Mutating a helical minibinder against the methyltransferase RsmD

The target was the 16S rRNA (guanine(966)-N(2))-methyltransferase RsmD: MRVIAGSAKGHRLKAPKRTATRPATDLVKGSIFSMLENITDRWENVLDLYSGSGGLGIEALSRGAGWVDFVDHAPQCCAIIKENLDKTKLSEFARVHCSTVNKALKFLDKEYDIILIDPPYPDISIGDTITQLAGTKLIGPDTTVVVTHSPRQPLSEQYLSLKLIKEHRHGDSCISVYRKEDAA

The starting design was a minibinder of 71 residues: SKKQRIKDLRKLERLFIQYARLSYMLSALAKKLMEEGKISKEFYEELKMILDNTAEVAEKIIEQAEKIEAQ

Predicted starting complex, target first:
């Protein structure tokens, strides 16, 4: 996997050991960031959940995001994220949390502009995770949430105040984008 | 429109953030080359000064854009 655009464009990122777990492809990552560039102009604080290699969060930093919090429970993935951040010289704009997502949603205390959720497939609990997230102060009125998921595991059109605003299928991956419902 | 101008300014800010980060990457590479004996300390220090000034200009542009957005 490589950085597609920005200050770290062309850098190759180390990936976790080959498993049944799929990393986001360069094409899926390209589609995610193409959508984000069109949907939001707020890139100050980014949350990368189920980060794996850090590919999504590092792409955001390369494109000029102010800060990324990375969350992954696997110590091997956390070490790889740190190595990739050092390789791209982006370590000072990020923090790596070696924690489960559920725990991180409880201890993180800032509002995010972009939240990236790329769980390993299949993830039967992804809807519960989105619901938990929607109930936190991590979501503000300008927050954009991006979820990658299998087309065979469709997501709800709404999770509490988060409403689906765009969905795009890219091969074996779906990209669903949520924003907080407008208050009347 | 004001909304479009703010959107354009924020996009410009992100480009200058990327530009400043490239300057930091070059400084880190130059430091590594100096530590490996491939460039002199004197050459490294001159290059670092130019790159630091480059990043400072980018940061000043970002600050000015933020000031305009706040108006």
């Amino acid at each position: 996997m490589r950085v597609i655009a920005g200050s770290a464009k062309g850098h190759r990122l180390k990936a976790p050991k080959r498993t049944a777990t799929r990393p986001a492809t360069d094409l899926v990552k390209g589609s995610i960031f193409s959508m984000l560039e069109n949907i939001t102009d707020r890139w100050e604080n980014v949350l990368d959940l189920y980060s794996g290699s850090g590919g999504l969060g590092i792409e955001a930093l390369s494109r000029g995001a102010g800060w990324v919090d990375f969350v992954d429970h696997a110590p091997q993935c956390c070490a790889i994220i740190k190595e990739n951040l050092d390789k791209t010289k982006l370590s000072e704009f990020a923090r790596v949390h070696c924690s489960t997502v559920n725990k991180a949603l409880k201890f993180l205390d800032k509002e995010y502009d972009i939240i990236l959720i790329d769980p390993p497939y299949p993830d039967i609990s992804i809807g519960d995770t989105i619901t938990q997230l929607a109930g936190t102060k991590l979501i503000g009125p300008d927050t954009t949430v991006v979820v990658t998921h299998s087309p065979r595991q469709p997501l709800s059109e709404q999770y509490l105040s988060l409403k689906l605003i765009k969905e795009h299928r890219h091969g074996d991956s779906c990209i669903s984008v949520y924003r907080k419902e407008d208050a009347a | 429109s004001k909304k479009q101008r703010i959107k354009d300014l924020r996009k410009l800010e992100r480009l200058f953030i990327q530009y400043a980060r490239l300057s930091y990457m070059l400084s880190a590479l130059a430091k590594k080359l100096m530590e490996e004996g491939k460039i002199s300390k004197e050459f490294y220090e001159e290059l670092k000064m130019i790159l630091d000034n480059t990043a400072e200009v980018a940061e000043k542009i970002i600050e000015q854009a933020e000031k305009i957005e706040a108006q």

Let us begin with the site. In the starting model, the binder's first helix lay across a patch of target helices and loops. At one end, binder K7 and R10 rested against target D41, with R10 forming a salt bridge, and binder R14 paired with target E37. In the middle, binder R14, I17, Q18 and R21 met the target stretch from L61 to A65. Farther along, binder L22, M25 and A28 lay against the region around target S7 and K89.

All structures here were computed, and whether binding went up or down was a prediction that no experiment checked. Each trial made one mutation in the working design, meaning the best design up to that point, and was compared with it.

Trial 1. K11L put leucine in place of a first-helix lysine that only grazed target E37. Predicted affinity fell sharply, and the mutation was dropped. The variant could not be placed on the target with confidence. Losing a positive charge near an acidic residue may have mattered, although so light a contact hardly explained the size of the loss.

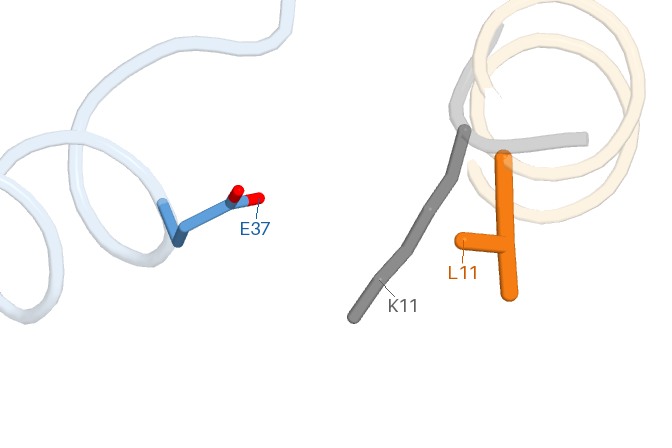
K11L near target E37, with the variant laid onto the earlier design's pose, the old side chain in gray, the new one in orange and the target residue in blue. Here and below, any dashes link polar atoms that lie close in one sampled model; only those that persist from model to model count as bonds in the text.

Trial 2. K11I replaced the same lysine, at the fringe of target E37, with isoleucine. This variant came out behind in the prediction, so K11 stayed. The isoleucine found no lasting partner, though binder M25 picked up a contact with target A8. Both hydrophobic replacements had removed a charge, which suggested that the lysine contributed through longer-range attraction.

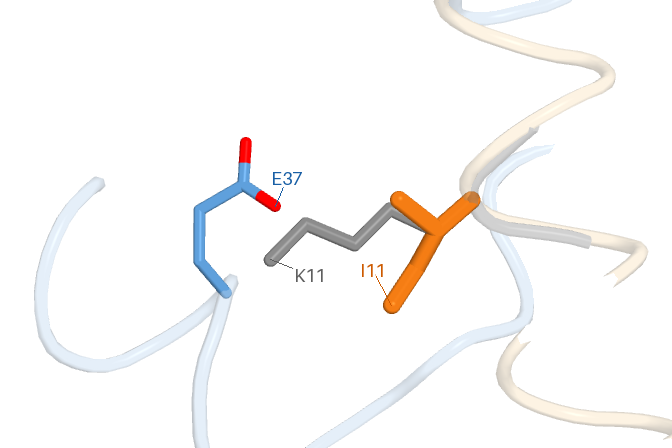
K11I, shown with target E37.

Trial 3. A70K changed an alanine near the end of the second helix that had no regular contact with the target. Predicted affinity was about the same, and the working design kept A70. The lysine made no steady contact either, probably because it was too far from the site.

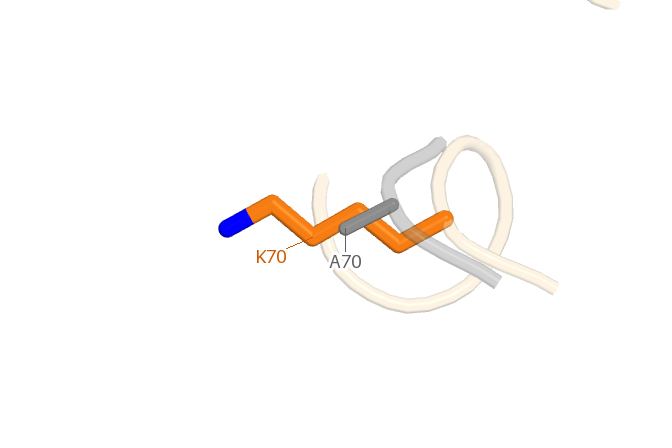
A70K, with no target residue close enough to draw.

Trial 4. R21K placed lysine where a first-helix arginine hydrogen-bonded to the backbone of target L61 and A65 and leaned on target F93. Predicted affinity decreased, and R21 remained. The lysine still reached all these partners and also touched target L90, so the contacts alone did not explain the loss. Arginine's flat guanidinium group, with its several hydrogen bond donors, may have spanned the backbone sites better than a single amine could.

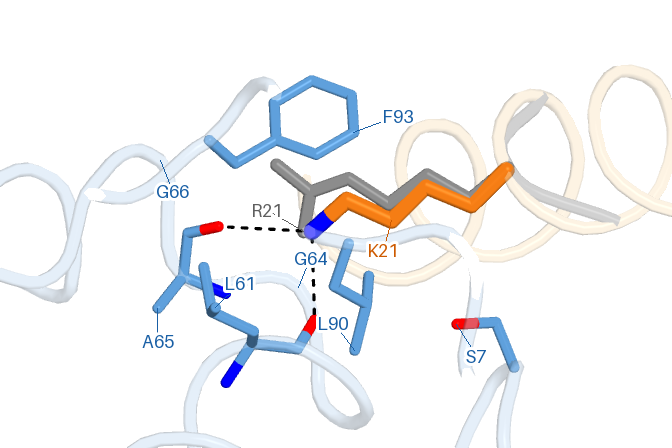
R21K, with target residues including L61, A65, L90 and F93.

Trial 5. R14L substituted leucine for a first-helix arginine that formed a salt bridge with target E37, lay against target W43 and G64, and hydrogen-bonded to the backbone of target R63. The result was a large predicted loss, and R14 was retained. No reliable bound arrangement emerged for the variant. Leucine offers neither a charge nor a side-chain hydrogen bond donor, so it probably could not replace these polar links.

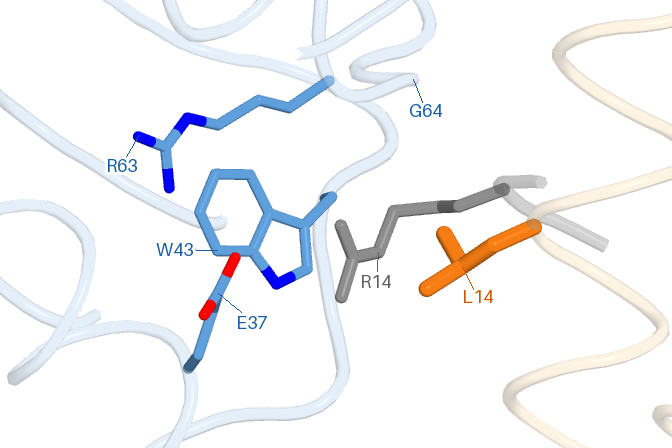
R14L among target E37, W43, R63 and G64.

Trial 6. M34K exchanged a methionine late in the first helix, clear of the interface, for lysine. Predicted binding was essentially unchanged, and M34 was kept. The added charge found no target partner, which likely explained its lack of effect.

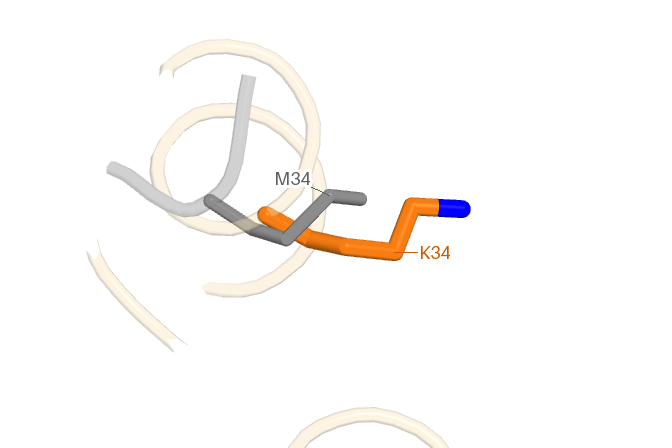
M34K, with no target residue near enough to show.

Trial 7. I17R introduced arginine where a first-helix isoleucine rested on target G64. The variant was predicted to bind more tightly and became the working design. The arginine still lay against G64, but it also hydrogen-bonded to that residue's backbone, touched target G66 and formed a salt bridge with target E44. Elsewhere, binder M25 gained contacts with target A8 and T88. The likely advantage was a long side chain that preserved the packing while its charged tip reached polar groups that isoleucine could not engage.

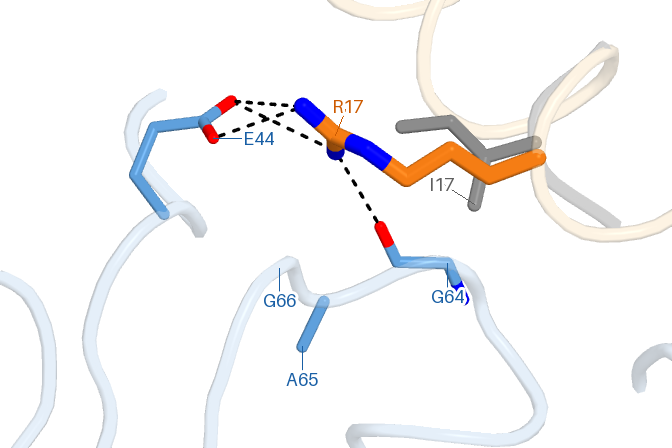
I17R beside target E44, G64, A65 and G66.

Trial 8. E13K reversed the charge of a first-helix glutamate that sat close to target E44. Predicted affinity rose, and the working design now carried E13K/I17R. The lysine formed a salt bridge with E44, joining binder R17 from one helical turn away. Turning a repulsion into an attraction probably accounted for the gain.

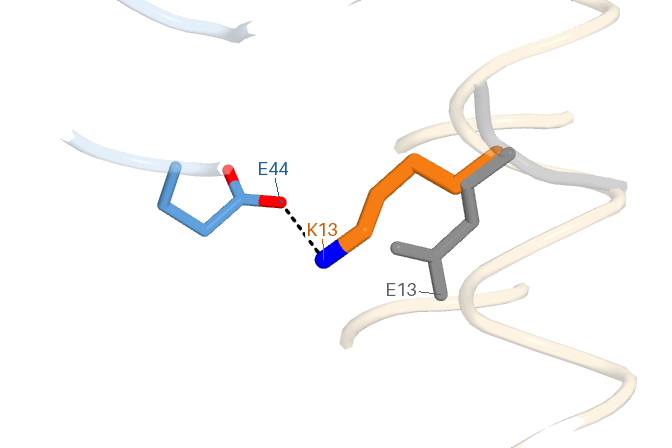
E13K next to target E44.

Trial 9. M49I swapped a second-helix methionine, which had no persistent target partner, for isoleucine. The two designs came out roughly level in the prediction, so M49 stayed. Isoleucine also remained off the interface, where exchanging hydrophobic side chains presumably mattered little.

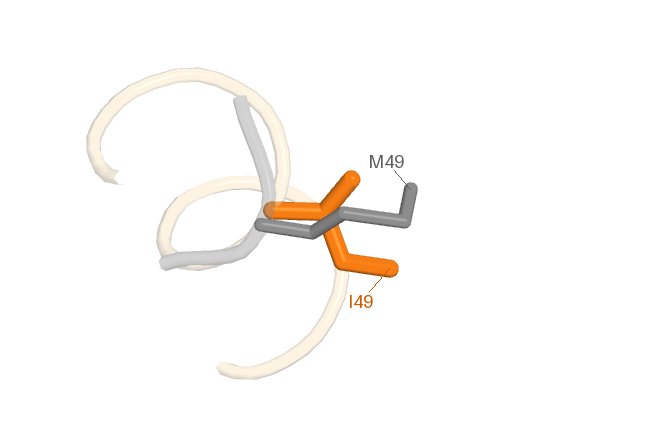
M49I, with no target residue within drawing range.

Trial 10. K60Q put neutral glutamine in place of a second-helix lysine that lay away from the target. Predicted affinity held steady, and the mutation was not carried forward. Glutamine formed no lasting contact, and the lost charge was probably too remote to influence the site.

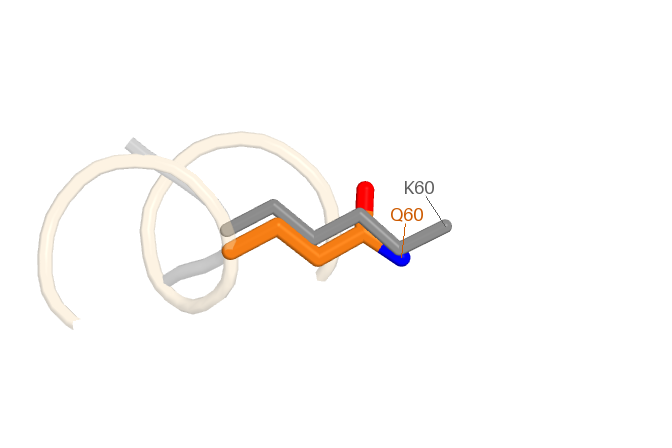
K60Q, with no target residue nearby to display.

Trial 11. E35K turned a glutamate late in the first helix, with no regular target contact, into lysine. The prediction showed neither a clear gain nor a clear loss, and E35 remained. This was the same charge reversal as at position 13, but here the lysine acquired no partner. The contrast suggested that the placement of a charge mattered more than the binder's net charge.

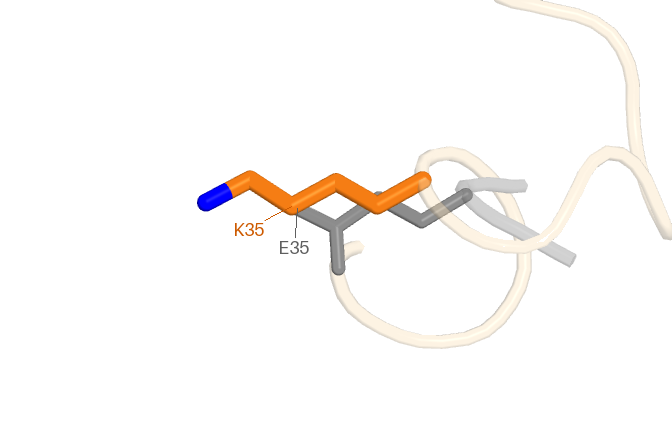
E35K, too far from target residues for any to be drawn.

Trial 12. K3E made the opposite reversal at the start of the first helix, where the lysine did not consistently touch the target. The variant was predicted to bind about as tightly as the working design, which kept K3. The glutamate also stayed out of contact, apparently too far from the target's acidic residues to be repelled much.

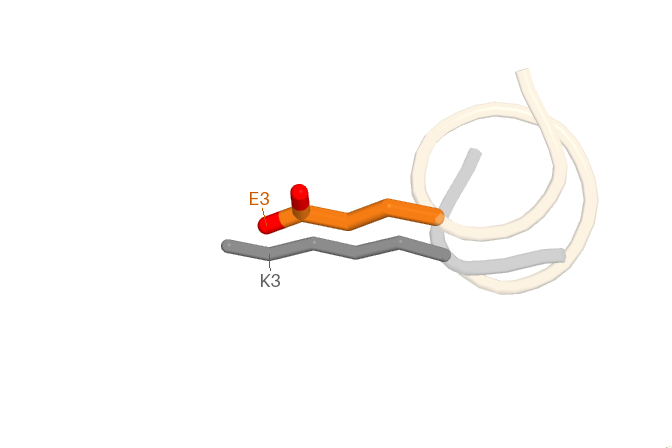
K3E, with no target residue close enough to appear.

Trial 13. K38S replaced a lysine in the loop between the binder's helices, outside the interface, with serine. Predicted affinity hardly moved, and K38 was left in place. Serine likewise made no sustained contact, so this position seemed to play little part in recognition.

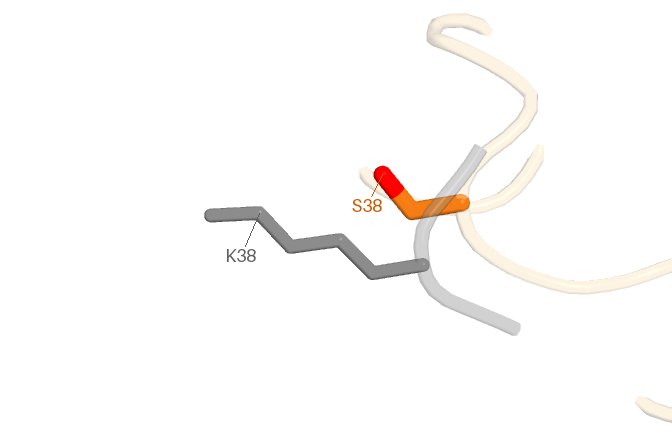
K38S, with no neighbouring target residue to draw.

Trial 14. R21L put leucine in place of the arginine that hydrogen-bonded to the backbone of target L61 and A65 and, in this working design, lay against target L90 and F93. The variant was predicted to bind far more weakly and was set aside. Leucine kept both hydrophobic contacts and added one with target S7, but the hydrogen bonds were gone. Binder Q18 gained a contact with target S62, while binder R17 lost target G66 and binder M25 lost target H11. Taken with the milder loss for lysine, this suggested that the backbone hydrogen bonds were central here and that arginine made them best.

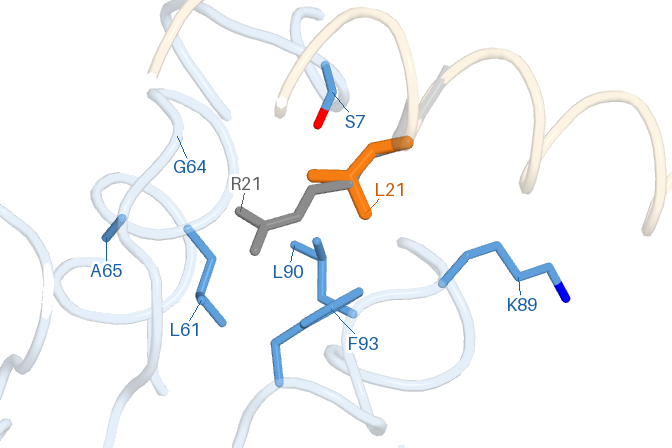
R21L, with target residues including S7, L61, A65, L90 and F93.

Trial 15. R17I restored the original isoleucine where arginine paired with target E44, hydrogen-bonded to the backbone of target G64 and rested on target G64 and G66. Predicted affinity decreased steeply, so R17 stayed. The variant's position on the target was too uncertain to assign contacts. The direction agreed with trial 7 and pointed again to arginine's polar links, although the contacts did not explain why removing it had a larger effect than adding it.

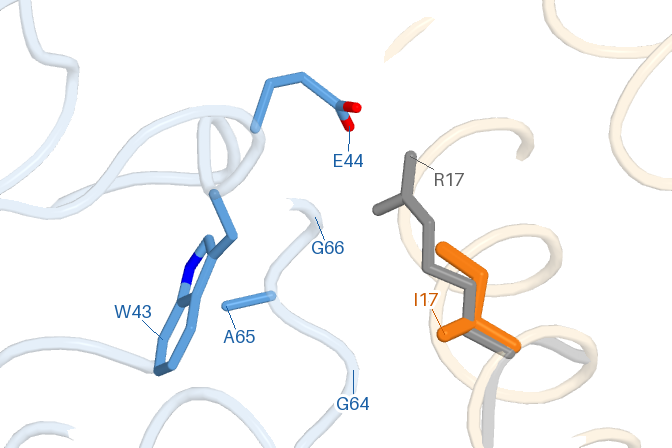
R17I, laid onto the earlier design's pose, with target W43, E44, G64, A65 and G66.

The best design overall was E13K/I17R, which came out ahead of the start in the prediction and had a confidently modelled interface: SKKQRIKDLRKLKRLFRQYARLSYMLSALAKKLMEEGKISKEFYEELKMILDNTAEVAEKIIEQAEKIEAQ

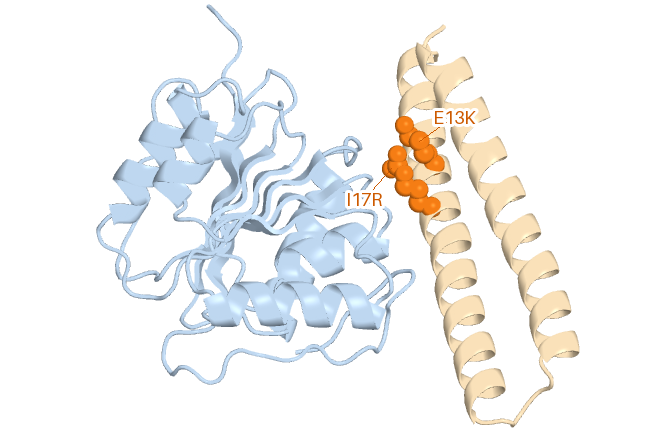
The whole final complex, with the target in pale blue, the binder in pale orange and the E13K/I17R side chains as orange spheres.

So what did this target want from a binder? The predictions favored a helical face with basic side chains directed at the acidic target residues E37, D41 and E44 and at the backbone from target L61 to A65. Arginine was preferred at binder positions 14, 17 and 21, where each combined packing with hydrogen bonding to the target backbone, and R14 and R17 added salt bridges. Lysine was favored at position 13, opposite target E44, and at position 11, near target E37. Binder K7, R10, Q18, L22, M25 and A28 completed the modelled interface, but they were never mutated, so their preferences remained open.

The predictions argued against leucine or isoleucine wherever they were tried at positions 11, 14, 17 and 21, against glutamate at position 13, and even against lysine as a stand-in for R21. Mutations away from the interface made little predicted difference, and added positive charge was favored only where it met a specific partner on the target.